Engineer: The target is a bacterial PPC domain-containing protein: MHYRLLDEHDGRRTYAVALQIGESVMSTLTALARELSLVGSSVAGIGGFQSATLGYFDWERTNFIENRVDEQVELLSFQGNIAEGEGGEPKIHAHVVLGRSDATTRGGHLVEAIVRPTMELIITESPEHLHRAHDSATGLVLLKP

The starting antibody Fv, numbered sequentially along its heavy chain (HC) and light chain (LC), is: VH: QVQLQQSGPELVRPGASVKMSCKASGYKFTNRNFHWVKQRPGQALEWIGMIRSGNGKTTLNQKFRGKATLNVDKSSNTAYMQLSSLTSEDSAVYYCARLGIVPSYWGQGTTLTVSS VL: DIQMTQSPASLSASVGETVTITCRASENVLMAVTWYQQKQGKSPQLLVYNTPFLVEGVPSRFSGSGSGTQFSLKINSLQPEDFGGYFCQHGYKVPLTFGGGTKLEVK

Structure prediction before any mutation:
């Protein structure tokens, strides 16, 4: 993984980030967020995955259904944010759209993915923090502006 | 170049408190978290906790709640750790560090000796 | 808390030998395992992050592998500078925890 600070103005920081082949997306981004003290970021990206695990929130069970995408895919859209969790740990929440070889798509909440050949991200850290906290009504860790 | 310079060795009596420092240079201090790590001779490293330099918010390992207090001084680019109610179990080398997937920066360590 | 069980605790080897150090996590940590080298009296230095990825400047004779709960660091063709301490660490969630360490000594 490589990154570069592109700009910093009035406490706002913008980074370019490139993940290498074989890196796990959520583990790498969590470690990067911890290193860079990111607690109020927007994240957008494109790239490719060799595999991914997607989540879907099942309201009837109040839990996630996990779906494996065990094939090479195009990362058409990565949309997410980084917020501060209750313990001060960065929490990454992202949804993706994945393109298959026949141009059909799959999408969902990103649980984890393995990069192939690259994932290209822009991360913008706001000078104000974003917070996530447990929500008793849903059982989820939700963004609390 | 990034450097984390820690305060010198401490020799203290049981029951006392000690405050050690970690001065950062070569990067923007407010854009990073500071971690503190304990190493006793012949034992595993223990993560004490972290502090966000930008606002002083701390996350402590539950094991060190009531033992360790973390602070920062943004004007001097310095992180501090205070250890209270010292016992022989607190004798160790203490590191400050920038941890993560690119953590190449550790302080040189501060040796604390607690003896009567 | 996630426990990291590292083995062996000590290892004697000769220059030119190949050695393997293992870490077992008590819970699934995905690929979030980091390996450090620590020379006696020195601070730890990062070798490998997120399981197989070498830090820039680390020799290619070092390799990390594993996933989930089982991880290893392999050092091919040991050089004199490779003797010292080695630790694994998970970065999956706080508290961050370390393996018990391995002391690699020259035979």
């Amino acid at each position: 993984m490589h990154y570069r600070l592109l700009d910093e103005h009035d406490g706002r920081r913008t980074y370019a980030v490139a993940l290498q082949i074989g890196e796990s997306v959520m583990s790498t981004l969590t470690a990067l967020a911890r290193e860079l003290s990111l607690v109020g970021s927007s994240v957008a990206g494109i790239g490719g995955f060799q595999s991914a695990t997607l989540g879907y929130f099942d309201w009837e069970r109040t839990n996630f259904i996990e779906n494996r995408v065990d094939e090479q895919v195009e990362l058409l859209s990565f949309q997410g944010n980084i917020a501060e969790g209750e313990g001060g740990e960065p929490k990454i929440h992202a949804h993706v759209v994945l393109g298959r070889s026949d141009a059909t798509t799959r999408g969902g909440h990103l649980v984890e993915a393995i990069v192939r050949p690259t994932m290209e991200l822009i991360i913008t850290e706001s000078p104000e923090h974003l917070h996530r906290a447990h929500d008793s009504a849903t059982g989820l860790v939700l963004l609390k502006p | 170049q990034v450097q984390l310079q820690q305060s010198g060795p401490e020799l203290v009596r049981p029951g006392a408190s000690v405050k050690m420092s970690c001065k950062a240079s070569g990067y923007k201090f407010t854009n990073r978290n500071f971690h503190w790590v304990k190493q006793r001779p012949g034992q595993a490293l223990e993560w004490i906790g972290m502090i966000r330099s930008g606002n002083g918010k701390t996350t402590l390992n539950q094991k060190f709640r009531g033992k360790a207090t973390l602070n920062v001084d943004k004007s001097s680019n310095t992180a501090y750790m205070q250890l209270s109610s010292l016992t022989s179990e607190d004798s160790a080398v203490y590191y400050c560090a920038r941890l993560g997937i690119v953590p190449s920066y550790w302080g040189q360590g501060t040796t604390l000796t607690v003896s009567s | 808390d996630i426990q990291m069980t590292q083995s062996p605790a000590s290892l004697s080897a000769s220059v030119g030998e190949t050695v393997t150090i293992t870490c077992r996590a008590s819970e699934n940590v995905l690929m979030a395992v980091t390996w450090y080298q620590q020379k006696q009296g020195k601070s730890p230095q990062l070798l490998v992050y997120n399981t197989p990825f070498l830090v820039e400047g680390v020799p290619s004779r070092f390799s990390g592998s594993g996933s989930g709960t089982q991880f290893s660091l392999k050092i091919n063709s040991l050089q004199p500078e490779d003797f010292g301490g080695y630790f694994c660490q998970h970065g999956y969630k706080v508290p961050l925890t370390f393996g018990g360490g391995t002391k690699l000594e020259v035979k």

Analyst: Every structure and binding outcome here comes from computation, not experiment.

Engineer: Round one changes R to E at HC position 52 and T to P at HC 59, both in CDR-H2. The arginine salt-bridges target E84, touches V39 and hydrogen-bonds to S37 and the G88 backbone. The threonine bonds to the target's G87 backbone. Does the pair reduce predicted affinity?

Analyst: Yes, sharply, and no reliable complex emerges. Glutamate would probably repel target E84, and proline has no hydroxyl to offer G87. Either could be responsible.

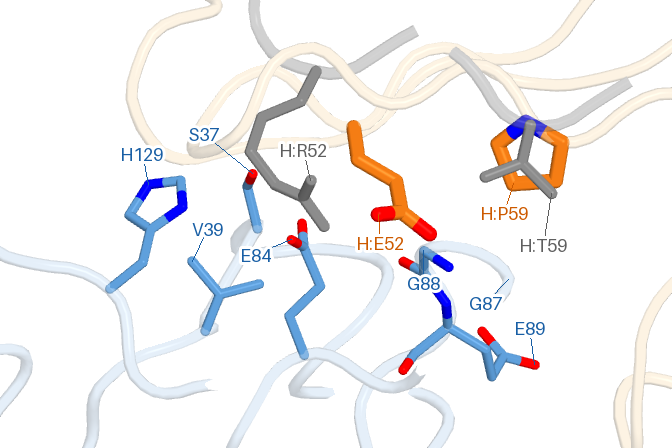
HC R52E and T59P overlaid on the earlier pose near target S37, E84 and G87, with old side chains gray, new ones orange and target residues blue. Here and below, any dashes link polar atoms that lie close in one sampled model; the text goes by what most predictions agree on, which may be fewer bonds.

Engineer: Next come A to H at LC 32 and L to Y at LC 96, which graze target S27 and R34, respectively. True or false: predicted binding falls below the working design's.

Analyst: True, far below, with no dependable pose. Both replacements are bulkier, so crowding is plausible, but such faint original contacts explain little.

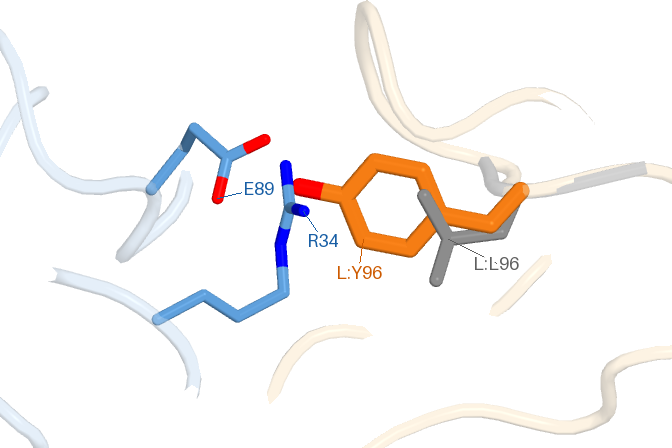
LC L96Y overlaid on the earlier pose near target R34 and E89.

Engineer: Take N to K at HC 33 and N to D at HC 55. The first asparagine, in CDR-H1, hydrogen-bonds to target S37 and the R34 backbone; the second rests against target H129. Would that be a step backward?

Analyst: Yes, predicted binding worsens greatly, and the placement becomes uncertain. A long, charged lysine may fit poorly beside target R34, though the aspartate could also contribute.

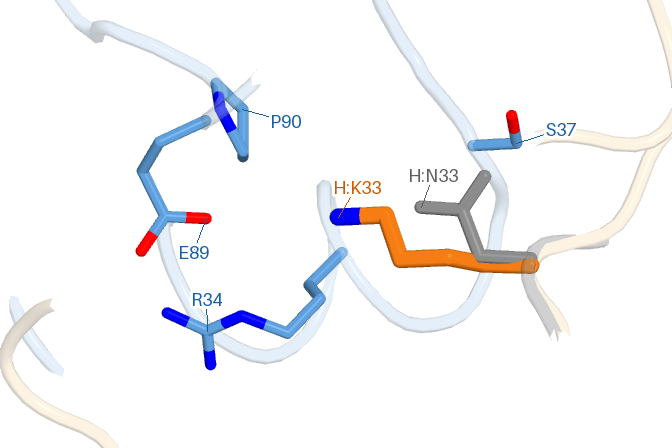
HC N33K overlaid on the earlier pose near target R34 and S37.

Engineer: Would N to F at HC 55, against target H129, and G to E at LC 91 disrupt binding? That CDR-L3 glycine bonds to target R34 through its backbone.

Analyst: Yes, binding is predicted to be badly disrupted, leaving no trustworthy pose. Glutamate might seem a natural partner for arginine, but replacing glycine could crowd or bend the backbone that holds it. The phenylalanine's share is unknown.

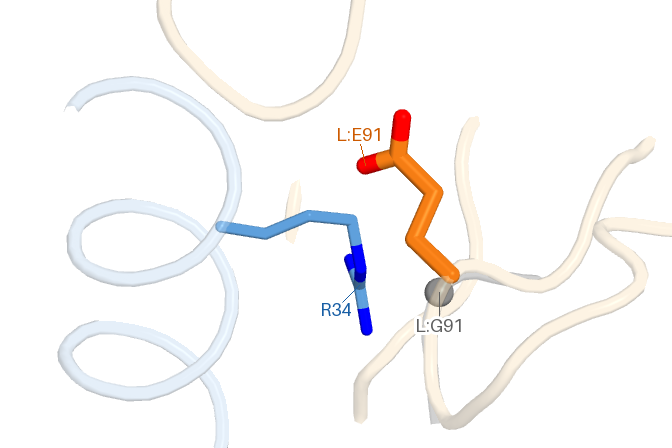
LC G91E with target R34.

Engineer: Now F to Y at LC 53 and K to R at LC 93. The CDR-L2 phenylalanine lies against target G22 and E23, while the lysine brushes target E89. Do these lower affinity?

Analyst: No, they raise predicted affinity greatly, and both enter the working design. LC Y53 packs against target Q20 and E23 and hydrogen-bonds to the I21 backbone. LC R93 only skims target R34 and E89, and HC K57 loses its salt bridge to target E84. A hydroxyl anchoring the ring to this loop is the likelier explanation, although it isn't tested alone.

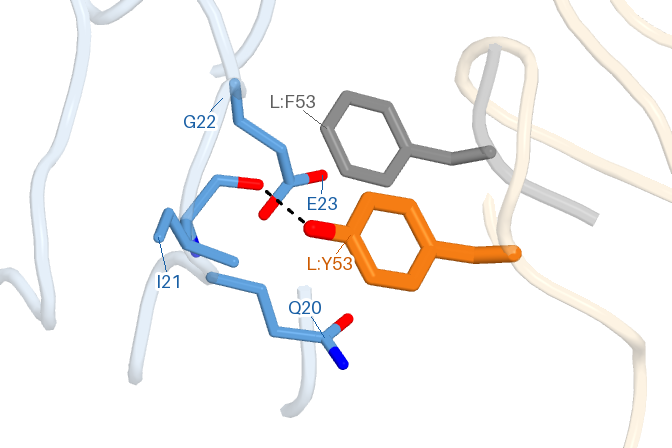
LC F53Y beside target Q20, I21, G22 and E23.

Engineer: Suppose we change T to M at HC 59, which bonds to target G87, and Y back to F at LC 53, which bonds to target I21. True or false: the binder no longer matches the working design.

Analyst: True, it is predicted to bind far less well, with no credible pose. Both changes remove a hydroxyl. The starting design docks with that phenylalanine, which casts some suspicion on the methionine.

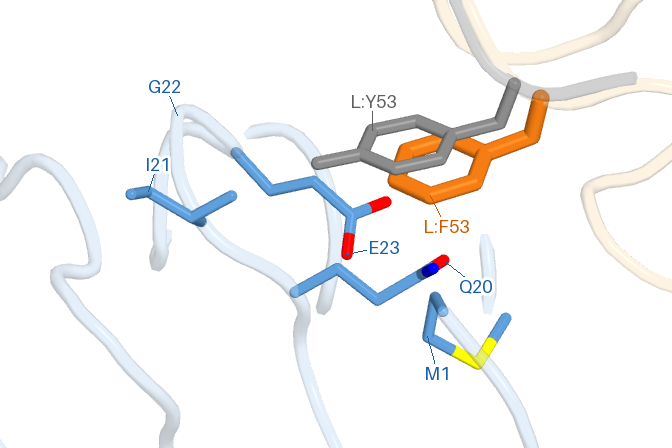
LC Y53F overlaid on the earlier pose near target Q20, I21 and E23.

Engineer: What about M to E at HC 50, which packs against target R34, and Y to K at LC 53, on the target's Q20 to E23 loop? A step backward?

Analyst: Yes, a large one in the prediction, and the pose is unresolved. Each new charge looks complementary to a nearby target residue, but losing the packing of methionine and tyrosine may cost more than charge pairing repays.

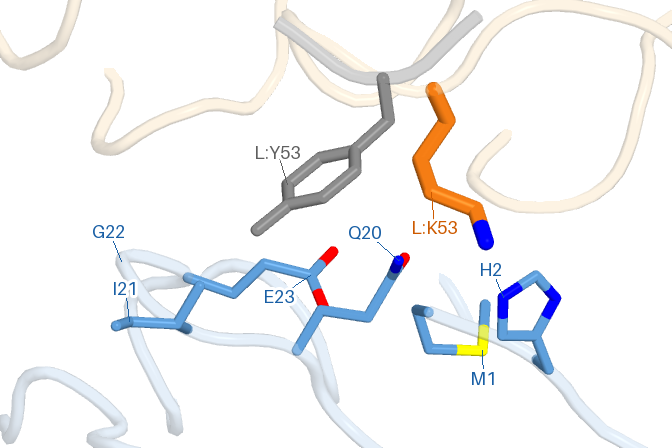
LC Y53K overlaid on the earlier pose near target Q20, I21 and E23.

Engineer: Round eight changes N to H at HC 31 and G to K at HC 54. The asparagine hydrogen-bonds to target E8 and R13; the glycine has no lasting contact. Would binding be disrupted?

Analyst: No, predicted binding is enhanced, and both changes are kept. HC H31 retains the bond to target E8 and packs against E8 and R13. HC K54 salt-bridges target E125, bonds to the S126 backbone and touches H129. HC K28 loses its salt bridge to target E8, but the wider reach and added packing may outweigh that.

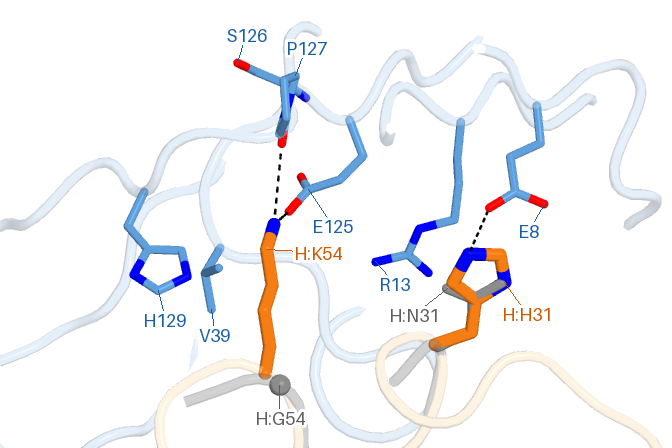
HC N31H and G54K with target E8, R13, E125, S126 and H129.

Engineer: Next are N to L at HC 33, which bonds to target R34 and S37, and K to S at HC 57, now touching target G88 and bonding to the E86 backbone. Does affinity drop?

Analyst: Yes, predicted affinity drops steeply, and the binder docks differently. The leucine only grazes target E84 and G88, and the serine holds no stable contact. Leucine may be too large here, or serine too short.

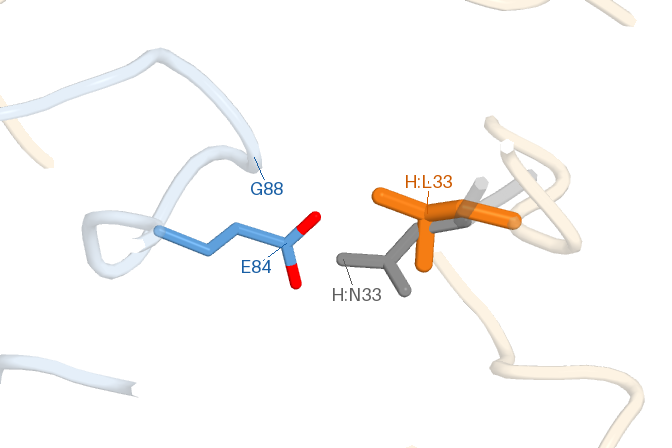
HC N33L near target E84 and G88, with the old binder overlaid on the new pose.

Engineer: Try N to D at that same HC 33, plus R to Q at LC 93, which brushes target R34. True or false: this binds less well than the working design.

Analyst: True, much less well by prediction. The aspartate still bonds to target S37 but not to the R34 backbone, and HC H35 loses a bond to target E35. The glutamine remains marginal. Both changes make the binder more negative, which may be unwelcome near target E35 and E89.

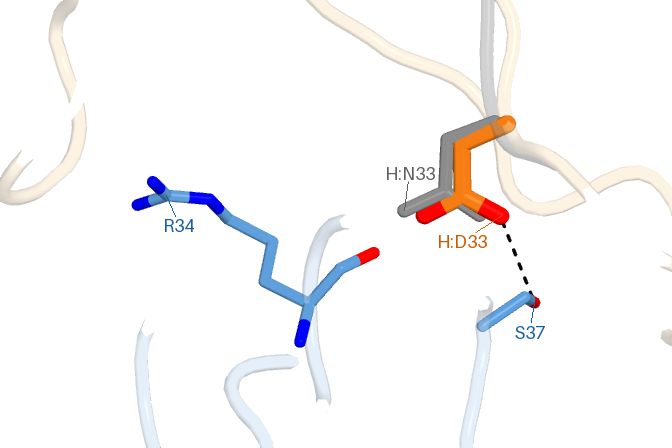
HC N33D beside target R34 and S37.

Engineer: Would M to E at HC 50, against target R34, be a setback alongside V to R at HC 102? That CDR-H3 valine packs against target Y3 and E35.

Analyst: Yes, modelled binding worsens greatly. The arginine keeps both partners and adds a backbone bond to target E35, but the glutamate hardly reaches R34. Both rounds with HC E50 fare badly, suggesting that methionine's packing matters, though neither isolates it.

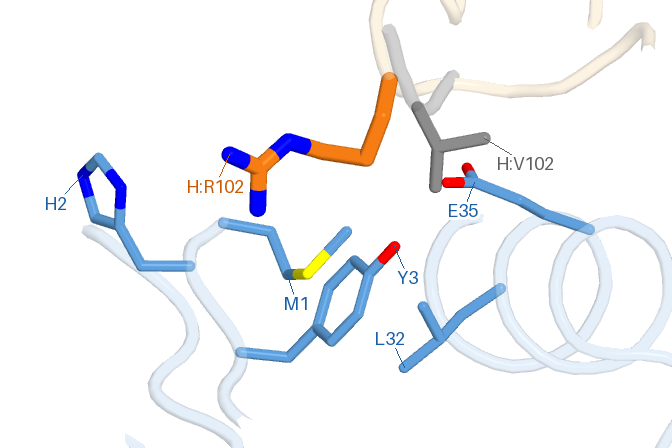
HC V102R near target Y3, L32 and E35.

Engineer: Now K to N at HC 54, which engages target E125, S126 and H129, and G to P at HC 100, which just reaches target E35. Would those disrupt binding?

Analyst: Yes, severely, according to the prediction. The asparagine merely skims target S37, the proline grazes A31, R34 and E35, and HC H31 loses its packing. The shorter reach at 54 could matter, as could proline constraining CDR-H3.

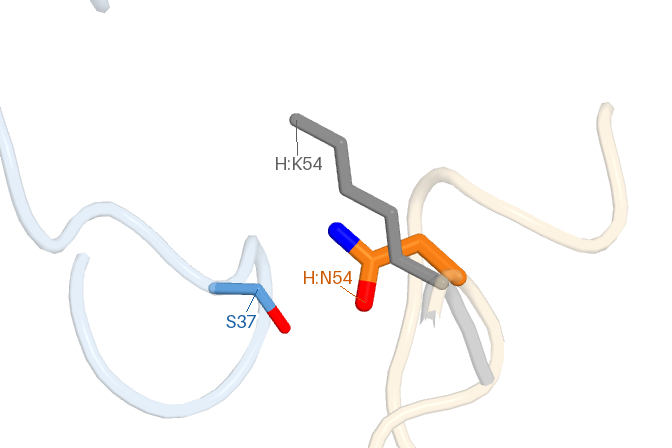
HC K54N near target S37, with the old binder overlaid on the new pose.

Engineer: Consider R to F at HC 32 and V to N at HC 102. The arginine bonds to target Y3, packs against L36 and sits near the positive R13. The valine touches target Y3 and E35. Do these reduce affinity?

Analyst: No, predicted affinity rises, and both join the working design. HC F32 packs against target E35 and L36, and HC N33 gains a backbone-to-backbone bond with E35. The asparagine at 102 has no persistent contact. Removing charge repulsion while covering the helix plausibly helps, but credit can't be assigned to one change.

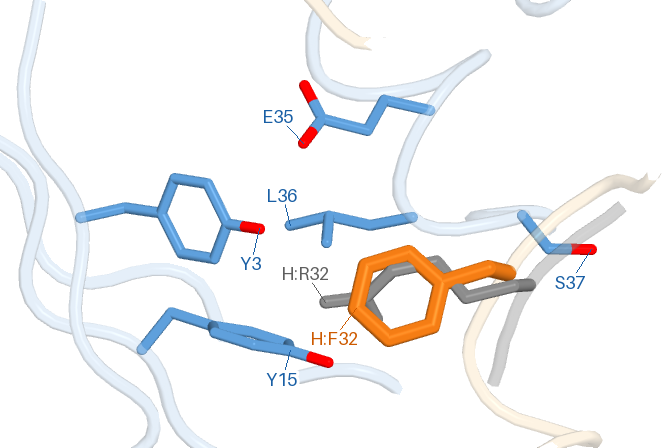
HC R32F near target Y3, Y15, E35 and L36.

Engineer: Then Y to T at LC 53, which holds target Q20, I21 and E23, and L to V at LC 96, which grazes target R34. True or false: binding falls short of the working design's.

Analyst: True, it is expected to bind less well. The threonine touches only target E23, LC Y49 loses its bond to target Q20, and the valine stays peripheral. A hydroxyl apparently isn't enough without the ring to position it.

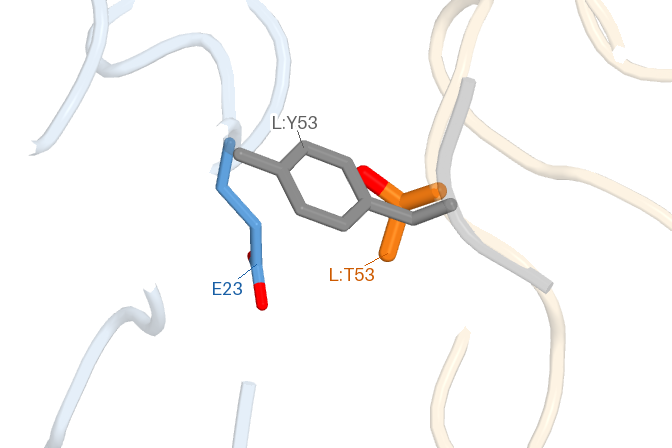
LC Y53T beside target E23, with the old binder overlaid on the new pose.

Engineer: Would N to V at HC 33 and V to L at LC 94 be a step backward? The asparagine bonds to target R34, E35 and S37. The valine packs against target R34 and E89, with a backbone bond to E89.

Analyst: No, the prediction is more like standing still, so neither is kept. HC V33 preserves the backbone bond to target E35 and the packing on S37, while LC L94 keeps its packing but loses the hydrogen bond. Asparagine's side-chain bonds thus look dispensable here. Being compact and neutral may matter more, given how lysine, leucine and aspartate fare.

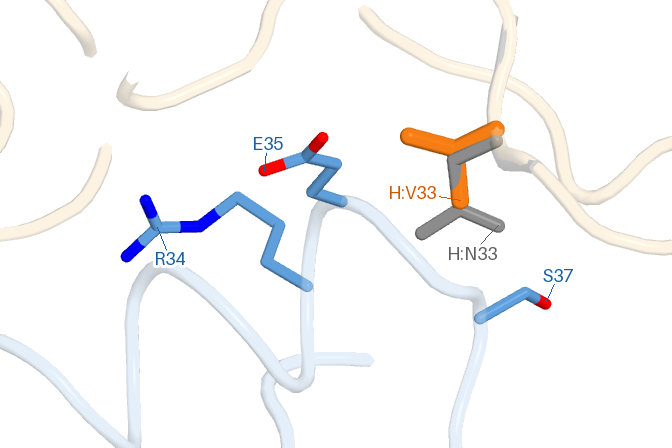
HC N33V beside target R34, E35 and S37.

Engineer: Would G to V at HC 100 and L to V at LC 30 disrupt binding? The glycine skims target E35, and the CDR-L1 leucine packs against target S24 and E112.

Analyst: Yes, predicted binding suffers heavily. HC V100 only brushes target A31, and neighboring HC I101 loses its backbone bond to target E35. LC V30 scarcely reaches target S24, S27 and E112. The loop may need glycine's flexibility, though the lost leucine packing could also explain it.

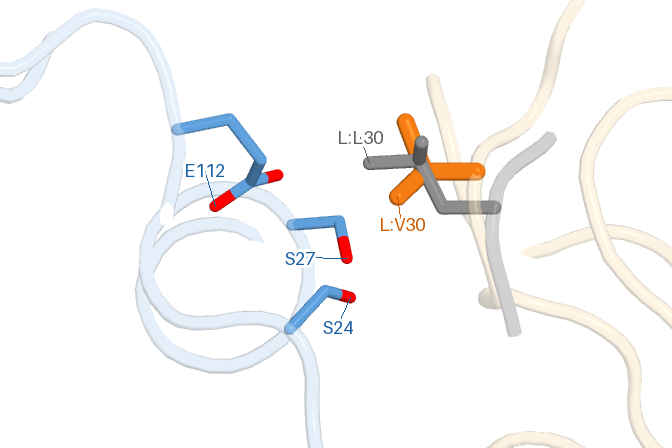
LC L30V near target S24, S27 and E112.

Engineer: Which design comes out best overall?

Analyst: The one from round thirteen, carrying HC N31H, R32F, G54K and V102N with LC F53Y and K93R. It has a confidently modelled interface and is predicted to bind far better than the start: VH: QVQLQQSGPELVRPGASVKMSCKASGYKFTHFNFHWVKQRPGQALEWIGMIRSKNGKTTLNQKFRGKATLNVDKSSNTAYMQLSSLTSEDSAVYYCARLGINPSYWGQGTTLTVSS VL: DIQMTQSPASLSASVGETVTITCRASENVLMAVTWYQQKQGKSPQLLVYNTPYLVEGVPSRFSGSGSGTQFSLKINSLQPEDFGGYFCQHGYRVPLTFGGGTKLEVK

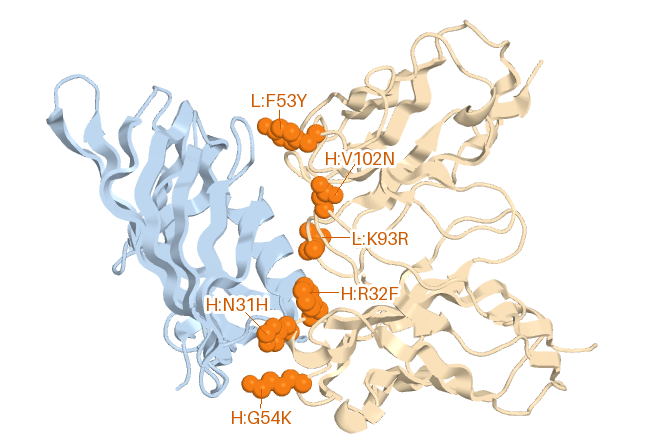
The whole final complex, with the target pale blue, the binder pale orange and side chains that differ from the start as orange spheres.

Engineer: So what does this target want from a binder?

Analyst: The predictions favor packing and backbone bonds along the target's A31 to S37 stretch. That means hydrophobic side chains at HC F32, M50 and I101 and LC V94, a compact neutral residue at HC 33, and glycine at HC 100 and LC 91.

Around that center, they favor tyrosine at LC 53 for target Q20 to E23, leucine at LC 30 for target S24 and E112, histidine at HC 31 for target E8 and R13, and threonine at HC 59 for target G87. Positive HC R52 and K57 pair with target E84, and HC K28 with target E8. HC K54 ends up bonding to the target's P127 backbone, so its reach may matter more than a particular salt bridge.

They disfavor acidic replacements at these contacts, proline at HC 59 or 100, and shortening LC 30 or 53. Since every change comes paired with another, each single-position preference remains an inference.